Researcher: The target is a DUF1476 domain-containing protein from an unclassified Bradyrhizobium, and the binder is a nanobody, numbered sequentially along its chain.

Target sequence: MTTFDKREEAFEKKFALEADLKFKAEARGNRLFALWAAEQLGLTGDAAVAYAKEQLAAVFAEGGETAVIRKITGDFAAKGLNFTPDNIRIRWREFFAEALAQLKTGG

Starting nanobody: QVQLVEYGGGSVQAGGYLRLSCVASGSSIDDYDMGWYRQAPGKERELVASIFPLDITYYADSVKGRFTISRDNAKNTVYLQMNSLKPEDTAVYYCAADSWRRPGEEYWGQGTQVTVSS

Backbone model:
């Protein structure tokens, strides 16, 4: 195995690890965000978890993140909460950053 | 708190199949995002498959079309059906649970060895 081959193998390992970390951060961040959204709607306990799960299942369906943000924006408006789609998107990205930080510290 | 125990590992020839089981106790698997990970000697642990609410699934590119994750809530068990096994699938396979109620609280099984011979 040449030095060049060892570098290629190292890049492949790093790339695979980064993809796993990104996926884990997205999954954890999405759960934190969805539970936060449920809390804003005044949901608690099993109802909050059920709402959160429904929203996140939709992320993997057609429309993805954009559709979920629109739905949550509408749900918030129906409860008199004045969040714009951009406000919600920013909050969602904050949860992703928090999740990533947790995972990088070994948690 | 959930405790996870993996079953179904073993040795098999390339092209063969195995079915792993992850039996959970202490809590319902419905309260967790469940996943299978694997770690080969000298390599980092990698995500293989995950199962989310409404049975939405995710697969690493290396196993798509060959592996299937599923759950049976009545048996509190998650499965990994592994078909068309390759030597590069040789690893210790771990079941993992990530809590919905306390995101970031992860629980891991002790792992089960899968060995695929040429």
């Amino acid at each position: 195995m040449t030095t060049f081959d060892k570098r290629e193998e190292a890049f492949e390992k790093k790339f695979a690890l980064e993809a796993d970390l990104k996926f884990k951060a997205e999954a954890r961040g999405n759960r934190l965000f969805a539970l936060w959204a449920a809390e804003q709607l005044g949901l608690t306990g099993d109802a909050a978890v059920a709402y959160a799960k429904e929203q996140l299942a939709a992320v993997f369906a057609e429309g993805g993140e954009t559709a979920v943000i629109r739905k949550i924006t509408g749900d918030f408006a129906a409860k008199g909460l004045n969040f714009t789609p951009d406000n919600i998107r920013i909050r969602w990205r904050e949860f992703f950053a928090e999740a990533l930080a947790q995972l990088k510290t070994g948690g | 708190q959930v405790q996870l125990v993996e079953y179904g590992g073993g040795s098999v020839q390339a092209g063969g199949y195995l079915r792993l089981s992850c039996v959970a106790s202490g809590s319902s698997i419905d309260d967790y995002d469940m996943g299978w990970y694997r770690q080969a000697p000298g390599k980092e642990r990698e995500l293989v498959a995950s199962i989310f609410p409404l049975d939405i699934t995710y697969y690493a590119d290396s196993v798509k079309g060959r592996f299937t994750i599923s759950r049976d809530n009545a048996k509190n068990t998650v499965y990994l059906q592994m078909n068309s096994l390759k030597p590069e699938d040789t690893a210790v396979y771990y079941c993992a649970a990530d809590s919905w109620r306390r995101p970031g609280e992860e629980y891991w099984g002790q792992g089960t060895q899968v060995t695929v011979s040429s």

What is the site like?

Modeller: It is largely helical, mixing hydrophobic residues such as F23, L56 and F60 with positively charged R28, R31 and K53. All structures and outcomes here are computed, with no measured affinities behind them.

Researcher: In the first step, do the binder substitutions D98→Y and G104→I weaken or strengthen its grip?

Modeller: They weaken the predicted grip. Binder D98 in CDR3 forms a salt bridge with target R31, which tyrosine cannot do, and isoleucine adds bulk where G104 grazes target R28. The variant has no reliable pose, so either could be responsible.

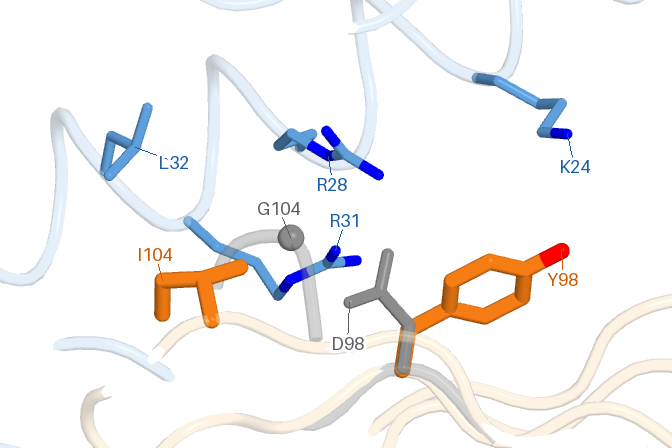
G104→I and D98→Y overlaid on the earlier pose near target R28 and R31, with old side chains gray, new ones orange and target residues blue. In every panel, a dashed line is a polar contact in that particular model; the discussion ignores those that don't recur across predictions.

Researcher: Verdict on D33→Y with P53→W?

Modeller: Detrimental, as modelled. Binder D33 in CDR1 pairs with target R31, and P53 in CDR2 rests against target K53. Lost charge or crowding may explain it, but the new rings cannot be placed with confidence.

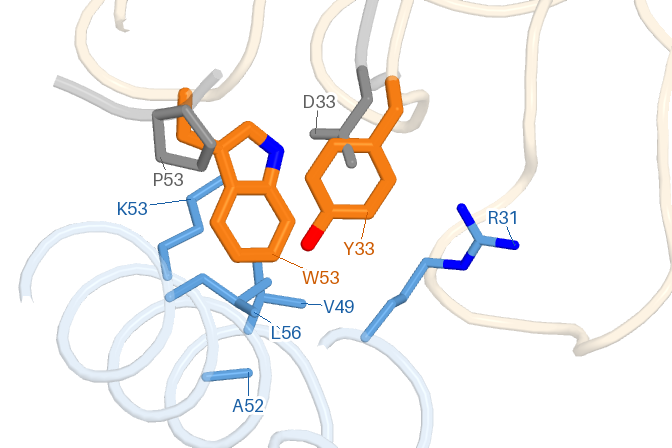
P53→W and D33→Y near target R31, K53 and L56.

Researcher: Does the variant with L54→V and S99→K bind less well than the current lead?

Modeller: Yes, it is predicted to bind less well, and its pose is uncertain. Valine may fall short of target A57, which binder L54 touches. Lysine could also be repelled by target R31, which S99 just brushes.

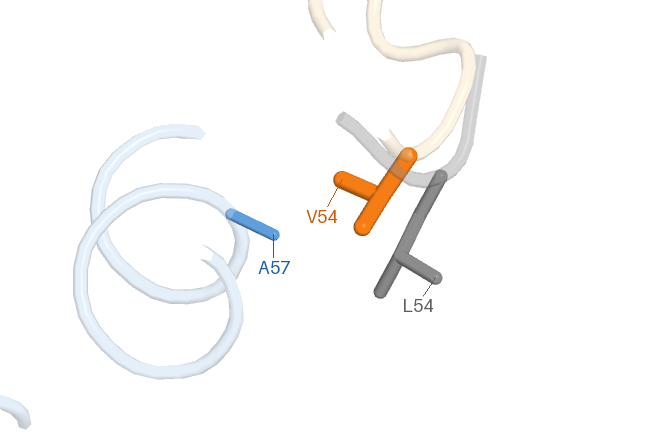
L54→V overlaid on the earlier pose beside target A57.

Researcher: How would you classify the effect of P53→E with D98→Q?

Modeller: Predicted binding decreases. Glutamate could in principle pair with target K53, but glutamine gives up the charge that binder D98 offers target R31. No dependable pose emerges to separate the effects.

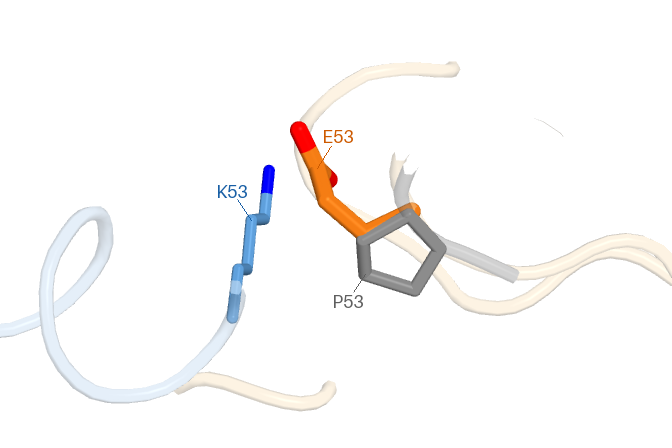
P53→E overlaid on the earlier pose beside target K53.

Researcher: Is binding gained or reduced with F52→W and P53→R?

Modeller: Reduced, by prediction. Binder F52 fits against target F23, A27 and F60, where tryptophan may be too large, and arginine brings a like charge toward target K53. Both are inferences, since the placement is unresolved.

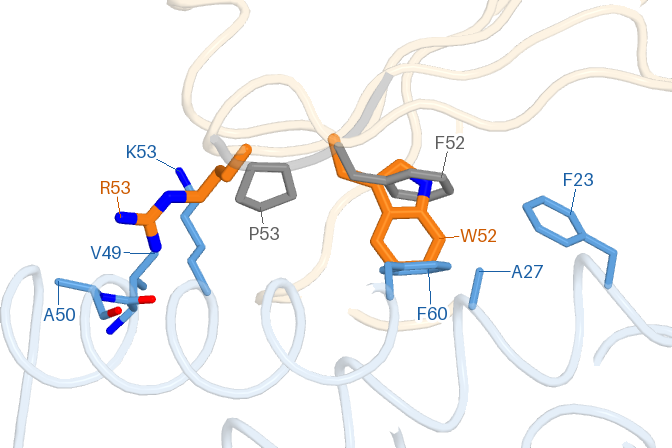
F52→W and P53→R overlaid on the earlier pose near target F23, A27, K53 and F60.

Researcher: What do Y58→V and G104→A do to the grip?

Modeller: They are expected to weaken it, and leave no trustworthy pose. Binder Y58 in CDR2 lies against target F23, which valine would cover less fully, while alanine may restrict CDR3 near target R28. The starting design remains the current lead.

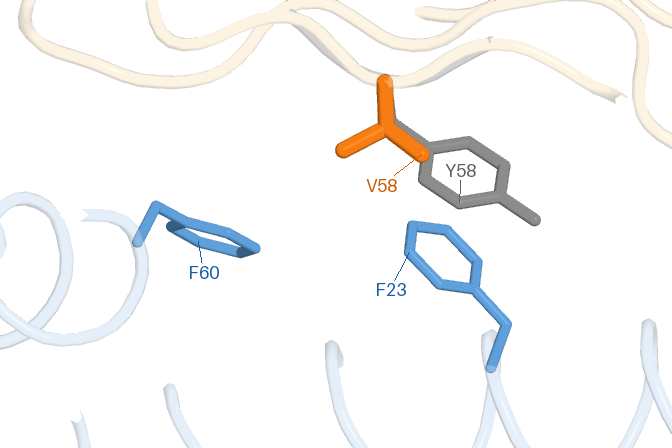
Y58→V overlaid on the earlier pose near target F23 and F60.

Researcher: Your verdict on S50→Y with R102→K?

Modeller: Strongly beneficial in the prediction, so both enter the current lead. Binder S50 in CDR2 hardly reaches target F23, whereas tyrosine sets its ring against F23 and hydrogen-bonds to target R31. Binder I56 also reaches target A57, although D98 loses its salt bridge to R31. Neither residue at binder position 102 contacts the target consistently, making tyrosine the likelier cause, though it is not isolated.

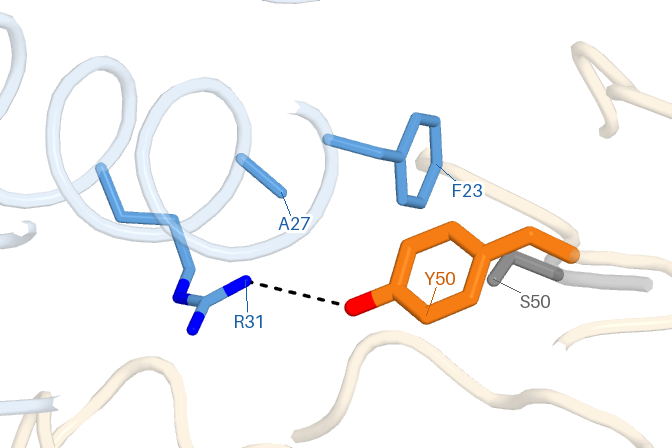
S50→Y beside target F23, A27 and R31.

Researcher: Does the variant with D30→E and I56→L bind less well?

Modeller: Yes, according to the prediction. Binder position 30 in CDR1 keeps its backbone hydrogen bond to target K53 but loses the salt bridge, while leucine still meets target A57 and F60. The longer acid may position its charge poorly.

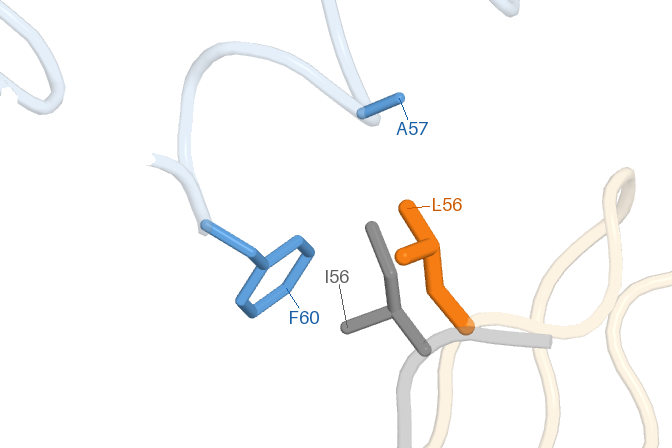
I56→L beside target A57 and F60.

Researcher: How do you classify D33→V with G104→Y?

Modeller: As a large decrease in computed binding. Valine cannot maintain binder D33's salt bridge to target R31, and tyrosine may crowd target R28. Without a credible pose, the cause stays open.

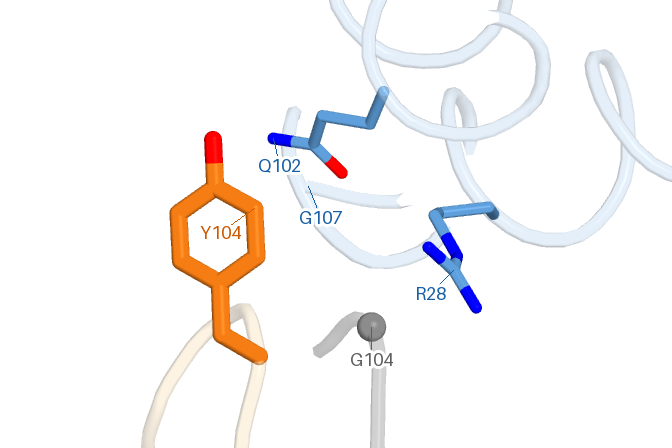
G104→Y near target R28, Q102 and G107.

Researcher: Is binding gained or reduced with D30→Q and Y50→I?

Modeller: Predicted binding is greatly reduced, and the pose becomes unreliable. Glutamine has no charge to pair with target K53. Isoleucine lacks both the ring that meets target F23 and the hydroxyl suited to target R31.

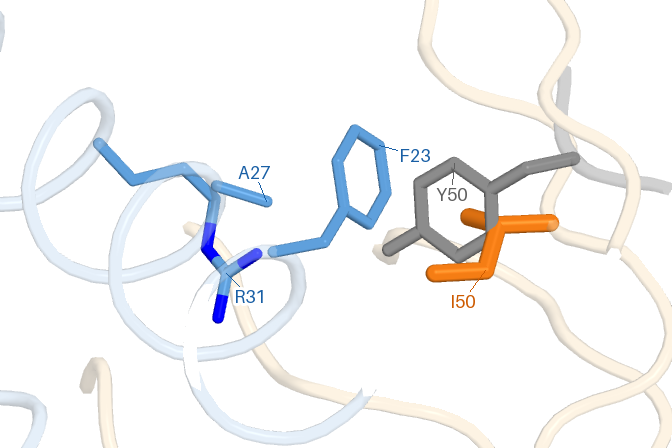
Y50→I near target F23, A27 and R31.

Researcher: Do P53→D and Y58→S tighten or loosen the grip?

Modeller: They loosen the modelled grip. Aspartate adds a salt bridge to target K53, and serine still touches target F23, but binder F52 loses its contact with F23. Thinner aromatic cover there plausibly outweighs the new charge pair.

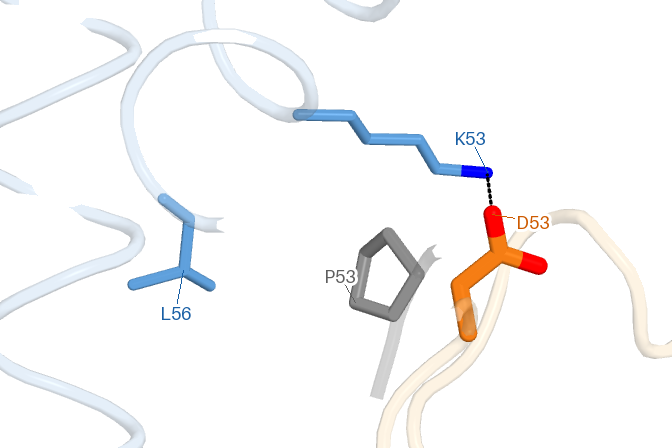
P53→D beside target K53 and L56.

Researcher: And the verdict on Y50→N with R101→T?

Modeller: Predicted to be detrimental. Asparagine still touches target F23 but drops the hydrogen bond to R31. In CDR3, threonine loses the salt bridge to target D46 and most of the contact with V49, and binder P103 leaves target L35. Binder D98 gains salt bridges to R28 and R31, and S99 a backbone hydrogen bond to R31, apparently without compensating.

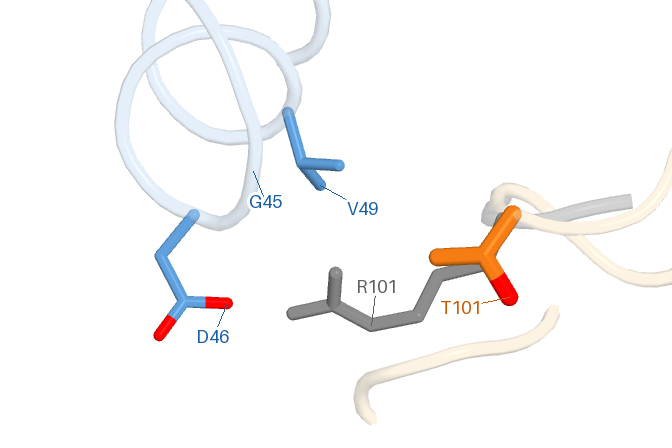
R101→T near target G45, D46 and V49.

Researcher: With D30→S and Y50→S, does it bind less well than the current lead?

Modeller: Yes, far less well by prediction. Binder S30 keeps only the backbone hydrogen bond to target K53, S50 makes no lasting contact, and R101 slips off target V49. Binder D98 again pairs with target R28 and R31, so those bridges seem a poor replacement for what is lost.

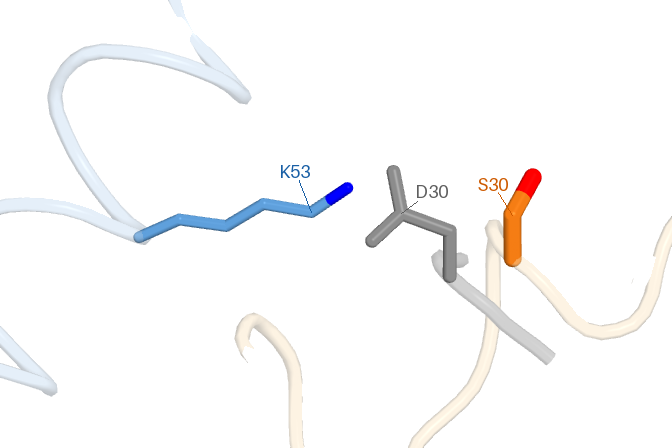
D30→S beside target K53.

Researcher: How would you classify P53→A with I56→F?

Modeller: Computed binding increases, and both join the current lead. Alanine only skims target K53, while phenylalanine rests on target F60, where isoleucine touches both A57 and F60. Aromatic contact or a more relaxed CDR2 might help, but the contacts alone do not explain the gain.

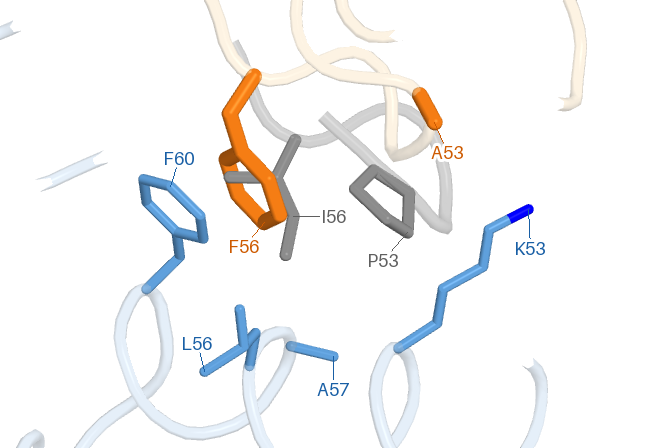
I56→F and P53→A near target K53, L56, A57 and F60.

Researcher: Is binding gained or reduced with D33→E and R101→Y?

Modeller: Gained, as predicted, so both carry forward. Glutamate keeps the salt bridge to target R31 and also lies against that side chain. Tyrosine trades the salt bridge to target D46 for a hydrogen bond and sits on V49, while binder D98 gains a bridge to target R28. Either substitution may contribute.

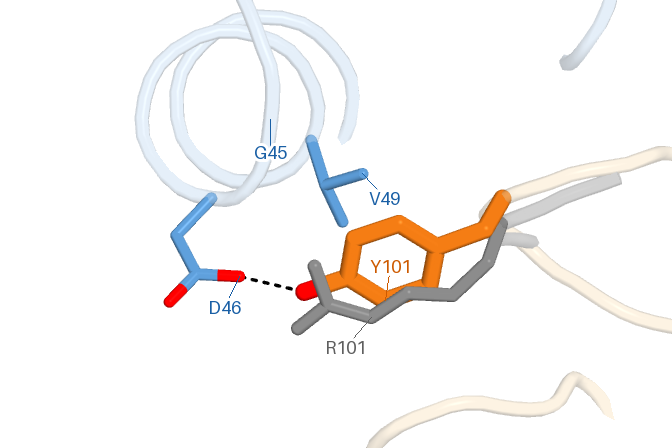
R101→Y near target G45, D46 and V49.

Researcher: What happens to the grip with D30→S and E105→L?

Modeller: It is predicted to weaken. Serine again loses the salt bridge to target K53. Binder position 105 stays largely clear of the target, yet CDR3 contacts shift: G104 gains a backbone hydrogen bond to target R28, D98 loses its bridges to R28 and R31, and P103 leaves R31. The lost charge pairs may explain the decline.

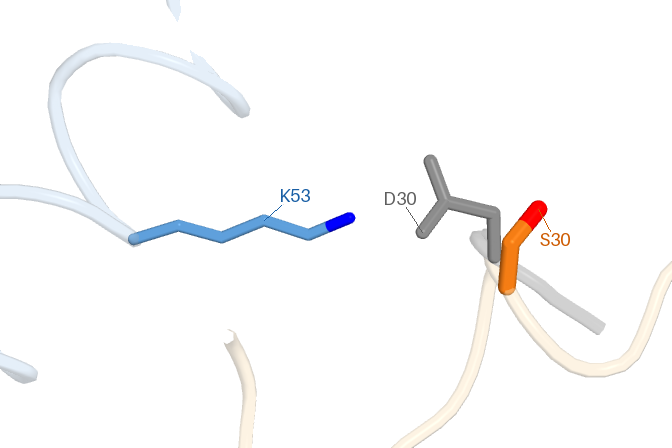
D30→S next to target K53.

Researcher: Which design is best overall?

Modeller: The one carrying D33→E, S50→Y, P53→A, I56→F, R101→Y and R102→K. It is predicted to bind far better than the start, with a confidently modelled interface.

Final sequence: QVQLVEYGGGSVQAGGYLRLSCVASGSSIDDYEMGWYRQAPGKERELVAYIFALDFTYYADSVKGRFTISRDNAKNTVYLQMNSLKPEDTAVYYCAADSWYKPGEEYWGQGTQVTVSS

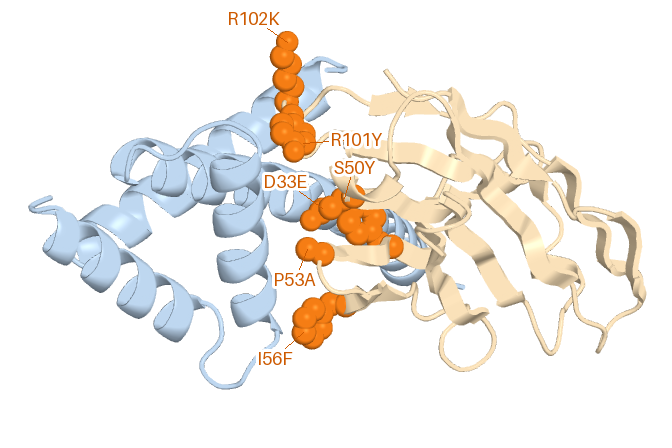
The final complex, with the target pale blue, the binder pale orange and side chains that differ from the start as orange spheres.

Researcher: What does this target want from a binder?

Modeller: The predictions favor aromatic cover of target F23 and F60, supplied by binder Y50, F52, F56 and Y58, with Y50 also hydrogen-bonding to target R31. Binder L47 and L54 extend that hydrophobic surface. Acids face the target's positive charges: binder D30 at K53, E33 at R31, D98 at R28 and R31, and E106 at K24 and R28.

In CDR3, binder W100 lies against target R31, V49, A52, K53 and L56, and P103 against R31, L32 and L35, though neither is varied here. Tyrosine at 101 appears to suit both target D46 and V49.

Because every step pairs substitutions, the cautions are tentative. The predictions favor keeping binder positions 53 and 104 small, and they discourage neutralizing the acids at 30, 33 and 98 or giving up the rings at 50 and 58.